# Design review: a nanobody against YajD

Target, the putative HNH nuclease YajD from Bacilli: MPMMKICKCGKIIPIDKRRCSYCDKENPEKYNNKIRHERYDKLRRNKQSKSFYNSKAWRMTRVSALSRDNYLCVHCLLDGHILPAEEVDHIIPIKVDWGKRLSLDNLQSLCFKCHRVKTRADKLKYKELQV

Starting nanobody: QVQLVESGGGSVQAGGSLRLSCAASGQISPNYVFGWFRQAPGKEREGVAALFPKDGAAYYADSVKGRFTVSLDNAKNTVYLQMNSLKPEDTALYYCAAFNWSPGGGKYKIKYQYWGQGTQVTVSA

The two are predicted to dock like this:
């Protein structure tokens, strides 16, 4: 069983991996035509968010949040289960409150499943606020 | 090895406050995570709050955010749950828990779970 480590972007990955899937985009031929269209659109739509998530400040803050949370998923913990975190989630999404993007008290460490559940809930909750 | 004893439960009218205490005895390490859980009759046990002693970080179930506060007194080895603005739906048996995990073999896993006996909280309308 491989141990876990932190990618240079701050994401938790198995120790037998060099980088997370986000950082491991070094196979351009397999993505060429489809990725050109999607990448252009993503870069345009995600410019502010990508700049933030690639920042050194975010990477350092993300590691701080994981360390604070003992690398545990806090939602699983509230369910009475001890599972490792894979993501650091903004409790209030950055699109809702940009000023809290680096605030440790607005961050929580989550496993992949809990992060997806929380992301879906946010889309319902804050879509109403964006009317 | 670790004994958890809850106290501070009781009956209170809606809108009132109670403070629960969870005194821990025995060997406590910085790797412990403390939790408060509750179980109402006919319902599954649910998490209320969690506290990471290292940095004092606290997490709350959505149903209690803004009303409940978890804290730790390191000198007394006691975890508190301050419950304000209590509602009848907060009526439950409240348990303190401590979870210790080990990074053995480069992977964490639960080594120990310790649970208190529970203390009853009853909130009347």
């Amino acid at each position: 069983m491989p141990m876990m480590k932190i990618c240079k972007c701050g994401k938790i990955i198995p120790i037998d991996k060099r980088r997370c899937s986000y950082c491991d985009k070094e196979n351009p031929e397999k993505y060429n035509n489809k990725i050109r269209h999607e990448r252009y659109d993503k870069l345009r739509r995600n410019k502010q968010s990508k700049s933030f998530y690639n920042s050194k400040a975010w990477r350092m803050t993300r590691v701080s949040a994981l360390s604070r949370d003992n690398y545990l998923c806090v939602h699983c913990l509230l369910d009475g289960h001890i599972l490792p975190a894979e993501e650091v989630d903004h409790i209030i999404p950055i699109k809702v409150d940009w000023g809290k993007r680096l605030s440790l008290d607005n961050l929580q460490s989550l496993c992949f499943k809990c992060h997806r559940v929380k992301t879906r809930a946010d889309k319902l909750k804050y879509k109403e606020l964006q009317v | 090895q670790v004994q958890l004893v809850e106290s501070g439960g009781g009956s209170v009218q809606a809108g009132g406050s109670l403070r629960l205490s969870c005194a821990a005895s025995g060997q406590i390490s910085p790797n412990y995570v403390f939790g408060w859980f509750r179980q109402a009759p006919g319902k599954e046990r649910e998490g209320v709050a969690a506290l990471f002693p290292k940095d004092g970080a606290a997490y709350y179930a959505d149903s209690v955010k803004g009303r409940f506060t978890v804290s730790l007194d390191n000198a007394k080895n006691t975890v508190y749950l301050q419950m304000n603005s209590l509602k009848p739906e907060d009526t439950a048996l409240y348990y303190c828990a401590a979870f210790n995990w080990s990074p053995g073999g480069g992977k964490y896993k639960i080594k120990y779970q310790y649970w208190g006996q529970g203390t009853q909280v009853t909130v009347s309308a």

The site comprised the target's helical residues S67 to D69, V74 and L77 to D79, with loop residues N70, L72 and G80 to L83. The binder's CDR2 faced the polar stretch from S67 to N70, its CDR3 reached L72 and I82, and its framework met L78 and G80. Numbering is sequential along each chain and follows no antibody scheme.

All structures and outcomes here are model predictions, and experiments might show otherwise. Edits always refer to the binder, and each mutant was compared with the working design, the best one up to that point.

## 1. Y59F

The binder's Y59, in CDR2, hydrogen-bonded to target R68 and D69 and rested against D69 and V74. With Y59F present, the binder's hold was predicted to loosen. The mutant could not be placed reliably on the target. Phenylalanine keeps the ring but lacks the hydroxyl, so the lost hydrogen bonding was the likely cost.

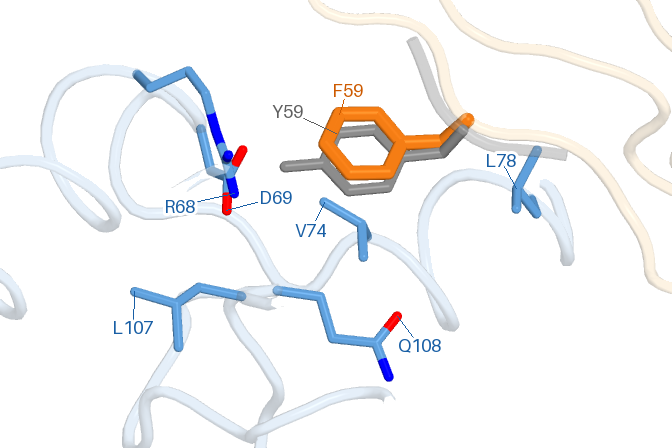
Y59F near target R68, D69 and V74, with the old side chain gray, the new one orange and target residues blue. In every panel, a dashed line is a polar contact in that particular model; the text follows the consensus of the predictions, so the two can differ.

## 2. F52V, Y59D, Y108N

These edits replaced three binder aromatics: F52, which lay against target D69, N70, V74 and L77; Y59, beside R68, D69 and V74; and CDR3's Y108, against I82, L83 and P84. Introducing them decreased predicted affinity, and no dependable pose emerged. Lost ring surface and a new negative charge near target D69 were plausible causes, though they could not be separated.

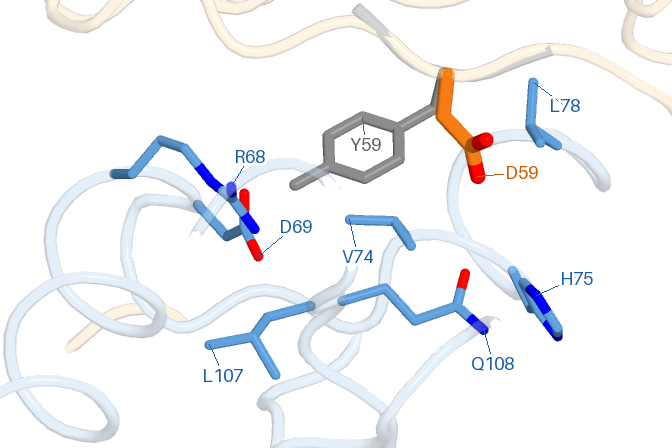
Y59D, laid onto the earlier pose, near target R68, D69 and V74.

## 3. A50M, F52W, K54N

In CDR2, A50 touched target L77, F52 covered the patch from D69 to L77, and K54 hydrogen-bonded to S67. The modelled effect of the three edits was a large impairment. The binding geometry was unresolved, but two larger side chains may have crowded the space around target L77.

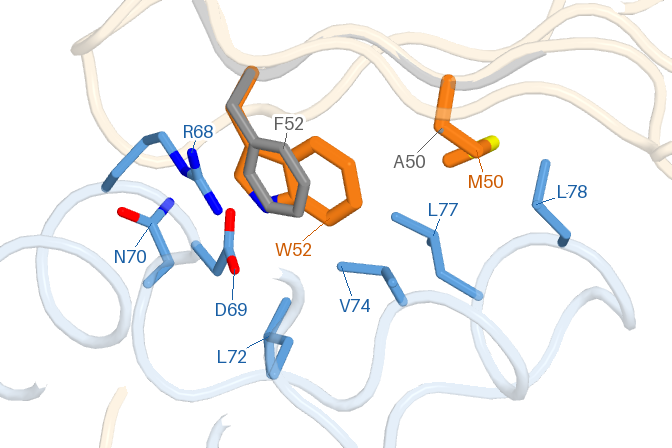
F52W and A50M, laid onto the earlier pose, near target D69, V74 and L77.

## 4. Y59N

This edit put a short amide in place of the tyrosine that bonded to target R68 and D69 and touched V74. When Y59N was modelled, the complex was greatly destabilized, with no trustworthy pose. Asparagine can hydrogen-bond but probably lacked the reach and the ring. Together with Y59F, this suggested that both parts of the tyrosine mattered.

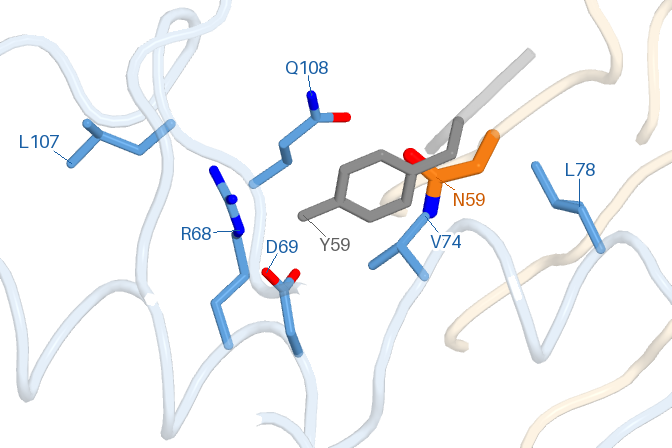
Y59N near target R68, D69 and V74.

## 5. F52V, A57E, G106N

The binder's F52 sat against target D69, N70, V74 and L77, A57 touched R68, and CDR3's G106 had no lasting contact. Relative to the working design, this mutant was predicted to bind worse, and its placement was uncertain. Glutamate might have paired with target R68, but any benefit may have been outweighed by losing the F52 ring.

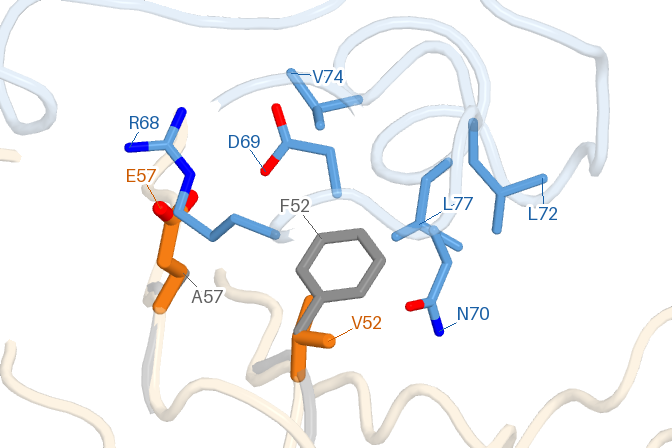
F52V and A57E, laid onto the earlier pose, near target R68, D69, V74 and L77.

## 6. D55N, P103W, Y108S

CDR2's D55 leaned on target R68. In CDR3, P103 made no stable contact, while Y108 lay against target I82, L83 and P84. The mutant was predicted to gain affinity and became the working design.

The binder's N55 hydrogen-bonded to the backbone of target R68, and W103 reached P84. S108 left the interface, and Y59 stopped resting against D69. Unlike aspartate, asparagine can donate a hydrogen bond, and the tryptophan may have replaced some of Y108's surface, but no single edit could be credited.

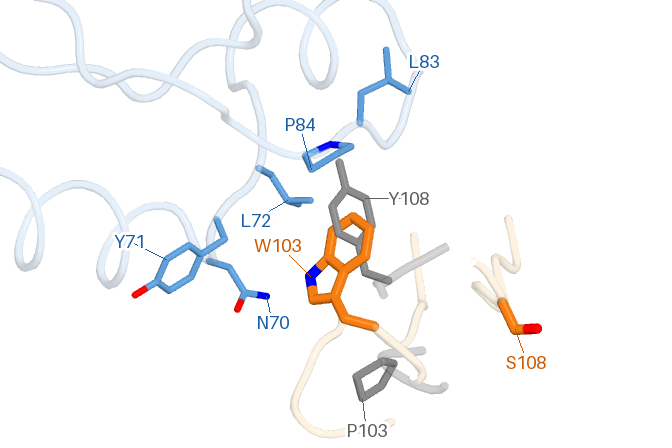
Y108S and P103W, with the old binder laid onto the new pose, near target L83 and P84.

## 7. W101L

CDR3's W101 spanned target N70, L72 and I82. With W101L present, the predicted hold loosened sharply, and the model found no convincing pose. Leucine is hydrophobic too, so the broad, flat indole was probably what this surface needed.

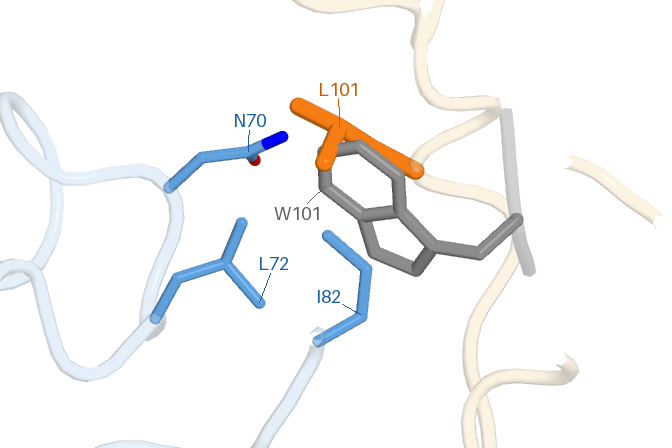
W101L, laid onto the earlier pose, near target N70, L72 and I82.

## 8. I110N

CDR3's I110 had touched target I82 at the start but by now had no persistent contact. Introducing I110N greatly increased predicted affinity, and the edit was carried forward.

The pose shifted, and the backbone of N110 hydrogen-bonded to that of target I82. The binder's Y112 bonded to the backbone of target L77 and settled against L77 and G80, while A50 lost touch with L77. A backbone bond does not require asparagine, so the edit probably acted indirectly, by letting CDR3 sit differently.

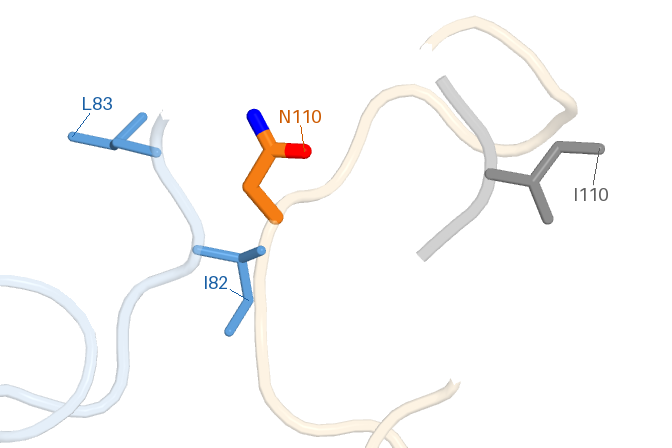
I110N, with the old binder laid onto the new pose, near target I82 and L83.

## 9. N31L, F52E, Y59N

CDR1's N31 had no regular contact, F52 still covered target D69, N70, V74 and L77, and Y59 bonded to R68 and D69 and touched V74. The predicted result was a severe impairment, without a credible pose. Y59N had already done poorly alone, and a glutamate between target D69 and the hydrophobic V74 and L77 may have added to the damage.

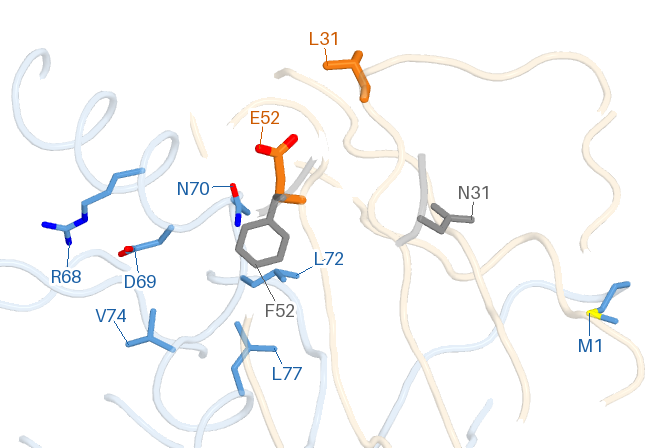
F52E and N31L, with target D69, N70, V74 and L77 among the residues drawn.

## 10. K54N, F99H, K111V

The binder's K54 now only grazed target N70. In CDR3, F99 lay against target I82, and K111 brushed G80 and I82. When these edits were modelled, the complex was stabilized, and all three joined the working design.

N54 hydrogen-bonded to target N70, H99 kept the I82 contact, and V111 stayed peripheral. The binder's F52 gained target L72, and W101 gained N70 but lost I82. Its A57 lost contact with target R68, and Y59 lost its bond to that residue. The new bond to N70 may have helped, as may removing two lysines facing a lysine- and arginine-rich target, but neither effect was isolated.

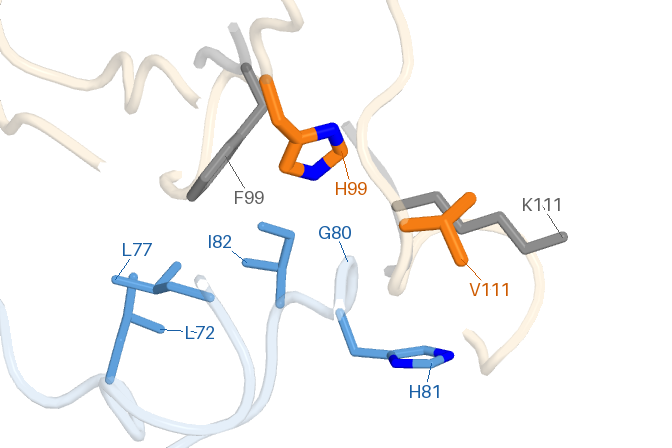
K111V and F99H near target L77, G80, H81 and I82.

## 11. F52Y, Y59D, N110S

The binder's F52 lay against target D69, N70, L72 and L77, and Y59 bonded to D69 and touched V74. N110 paired with the backbone of target I82 and touched L83. Relative to the working design, the mutant was predicted to bind far worse, and it could not be docked with confidence. Repulsion between the new aspartate and target D69 was one plausible cause among three simultaneous changes.

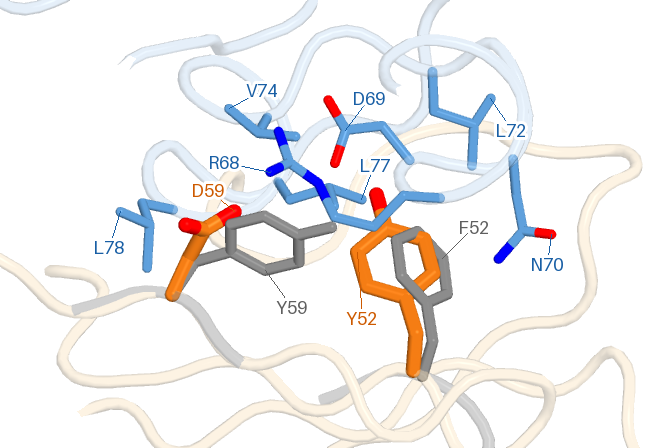
F52Y and Y59D, laid onto the earlier pose, near target D69, L72, V74 and L77.

## 12. F52N

Here F52, the ring against target D69, N70, L72 and L77, was edited alone. The F52N mutant was predicted to lose a great deal of affinity, and its pose was undetermined. A small amide probably could not cover the two target leucines as the phenyl ring had.

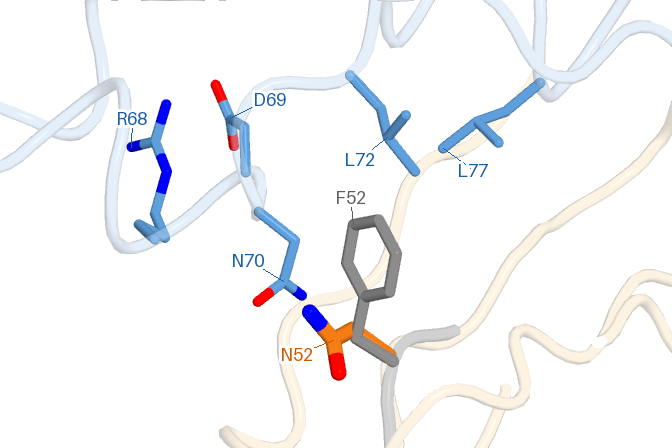
F52N, laid onto the earlier pose, near target D69, N70, L72 and L77.

## 13. N55S

The binder's N55 hydrogen-bonded to the backbone of target R68. With N55S present, the predicted hold stayed about the same, and the working design kept N55.

Serine preserved the bond and also rested against R68. The binder's A57 and Y59 regained their contacts with target R68, and Y112 regained its packing against L77, all without a net benefit. Either small polar side chain apparently served here.

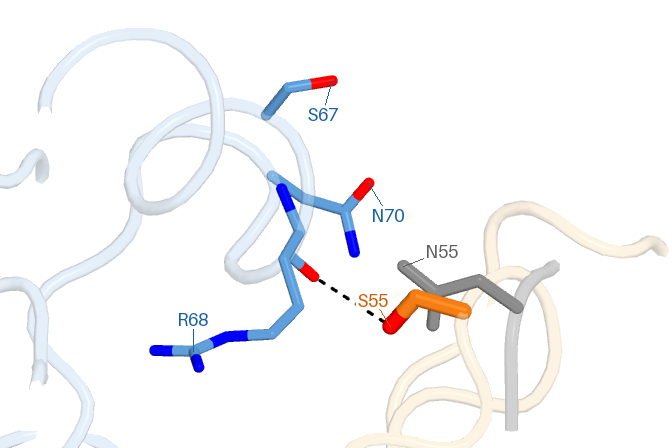
N55S near target S67, R68 and N70.

## 14. F52N, N55D, Y112F

F52 covered target D69, N70, L72 and L77, and N55 bonded to the R68 backbone. CDR3's Y112 bonded to the backbone of target L77 and lay against G80 and I82. Introducing these edits greatly decreased predicted affinity and left no reliable pose. N55D and Y112F each removed a hydrogen-bond donor, but F52N alone could have accounted for the result.

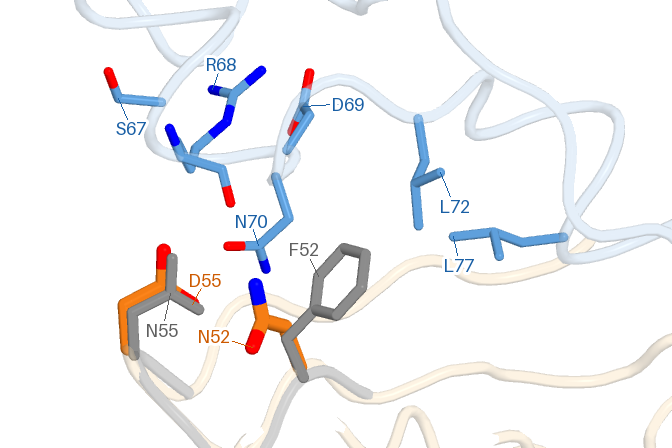
F52N and N55D, laid onto the earlier pose, near target R68, N70, L72 and L77.

## 15. N55L, N110L, V111I

The binder's N55 bonded to the backbone of target R68, N110 paired with I82 and touched L83, and V111 skimmed G80, H81 and I82. The computed effect of these more hydrophobic side chains was a large impairment.

L55 touched target R68 without bonding to it, and N54 lost its bond to N70. L110 kept the backbone pairing but leaned on I82 instead of L83, while I111 remained marginal. The binder's A57 regained R68, Y59 bonded to it again, and W101 bonded to the N70 backbone. The lost CDR2 bonds may have mattered, but these mixed changes did not explain so large a drop.

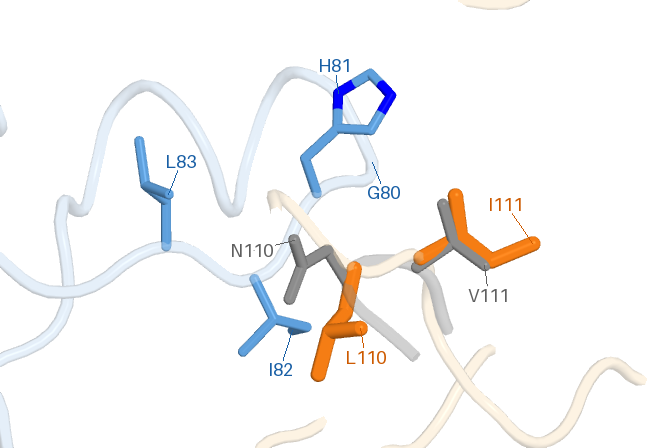
N110L and V111I near target G80, H81, I82 and L83.

## 16. F52Y, N55G, N110Q

These edits changed the ring against target D69, N70, L72 and L77, the amide bonded to R68, and the residue paired with I82. When they were modelled, the complex was strongly destabilized.

The pose shifted. Y52 touched target D69, V74 and L77 but not N70 or L72, G55 lost contact, and Q110 kept only the backbone bond. The binder's N54 and W101 both lost target N70, although W101 picked up I82 and P84, and A50 regained L77. Disengagement around target R68 and N70 was a likely cost, though no one edit could be blamed.

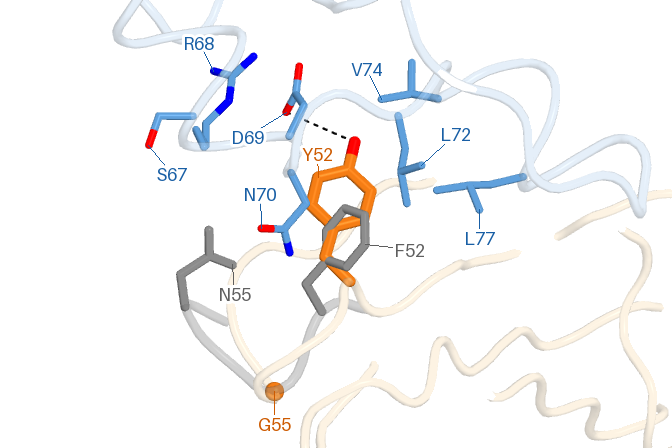
F52Y and N55G near target R68, D69, N70, L72 and L77.

## The final design

The best design was mutant 10, carrying K54N, D55N, F99H, P103W, Y108S, I110N and K111V. It was predicted to bind far better than the start, with a confidently modelled interface.

Final sequence: QVQLVESGGGSVQAGGSLRLSCAASGQISPNYVFGWFRQAPGKEREGVAALFPNNGAAYYADSVKGRFTVSLDNAKNTVYLQMNSLKPEDTALYYCAAHNWSWGGGKSKNVYQYWGQGTQVTVSA

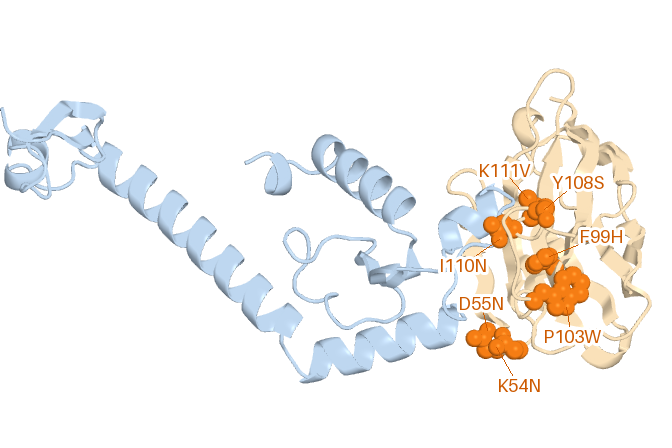
The final complex, with the target pale blue, the binder pale orange and side chains that differ from the start as orange spheres.

## What this target wants

The predictions favored three binder aromatics: F52 over target D69, N70, L72 and L77; Y59 bonding to D69 beside V74; and W101 on N70 and L72. Every single edit tried at these positions weakened predicted binding.

At the polar edge, they favored small neutral hydrogen-bonding side chains, with asparagine at binder position 54 for target N70 and asparagine or serine at 55 for the R68 backbone. The support for N54 came only from a combined edit.

The largest predicted gain came from N110, which paired with the backbone of target I82 and brought the binder's Y112 onto L77 and G80. That pairing was not enough by itself, since mutants with leucine or glutamine at 110, among other edits, kept it and fared far worse. The binder's V33, F37, G47 and H99 completed the interface at target L77, G80, L78 and I82, respectively.

The predictions argued against shrinking the three aromatics or removing the Y59 hydroxyl. Less certainly, since the evidence came from combined edits, they also disfavored acidic side chains near target D69, added bulk at binder positions 50 and 52, and loss of the hydrogen-bond donor at 55.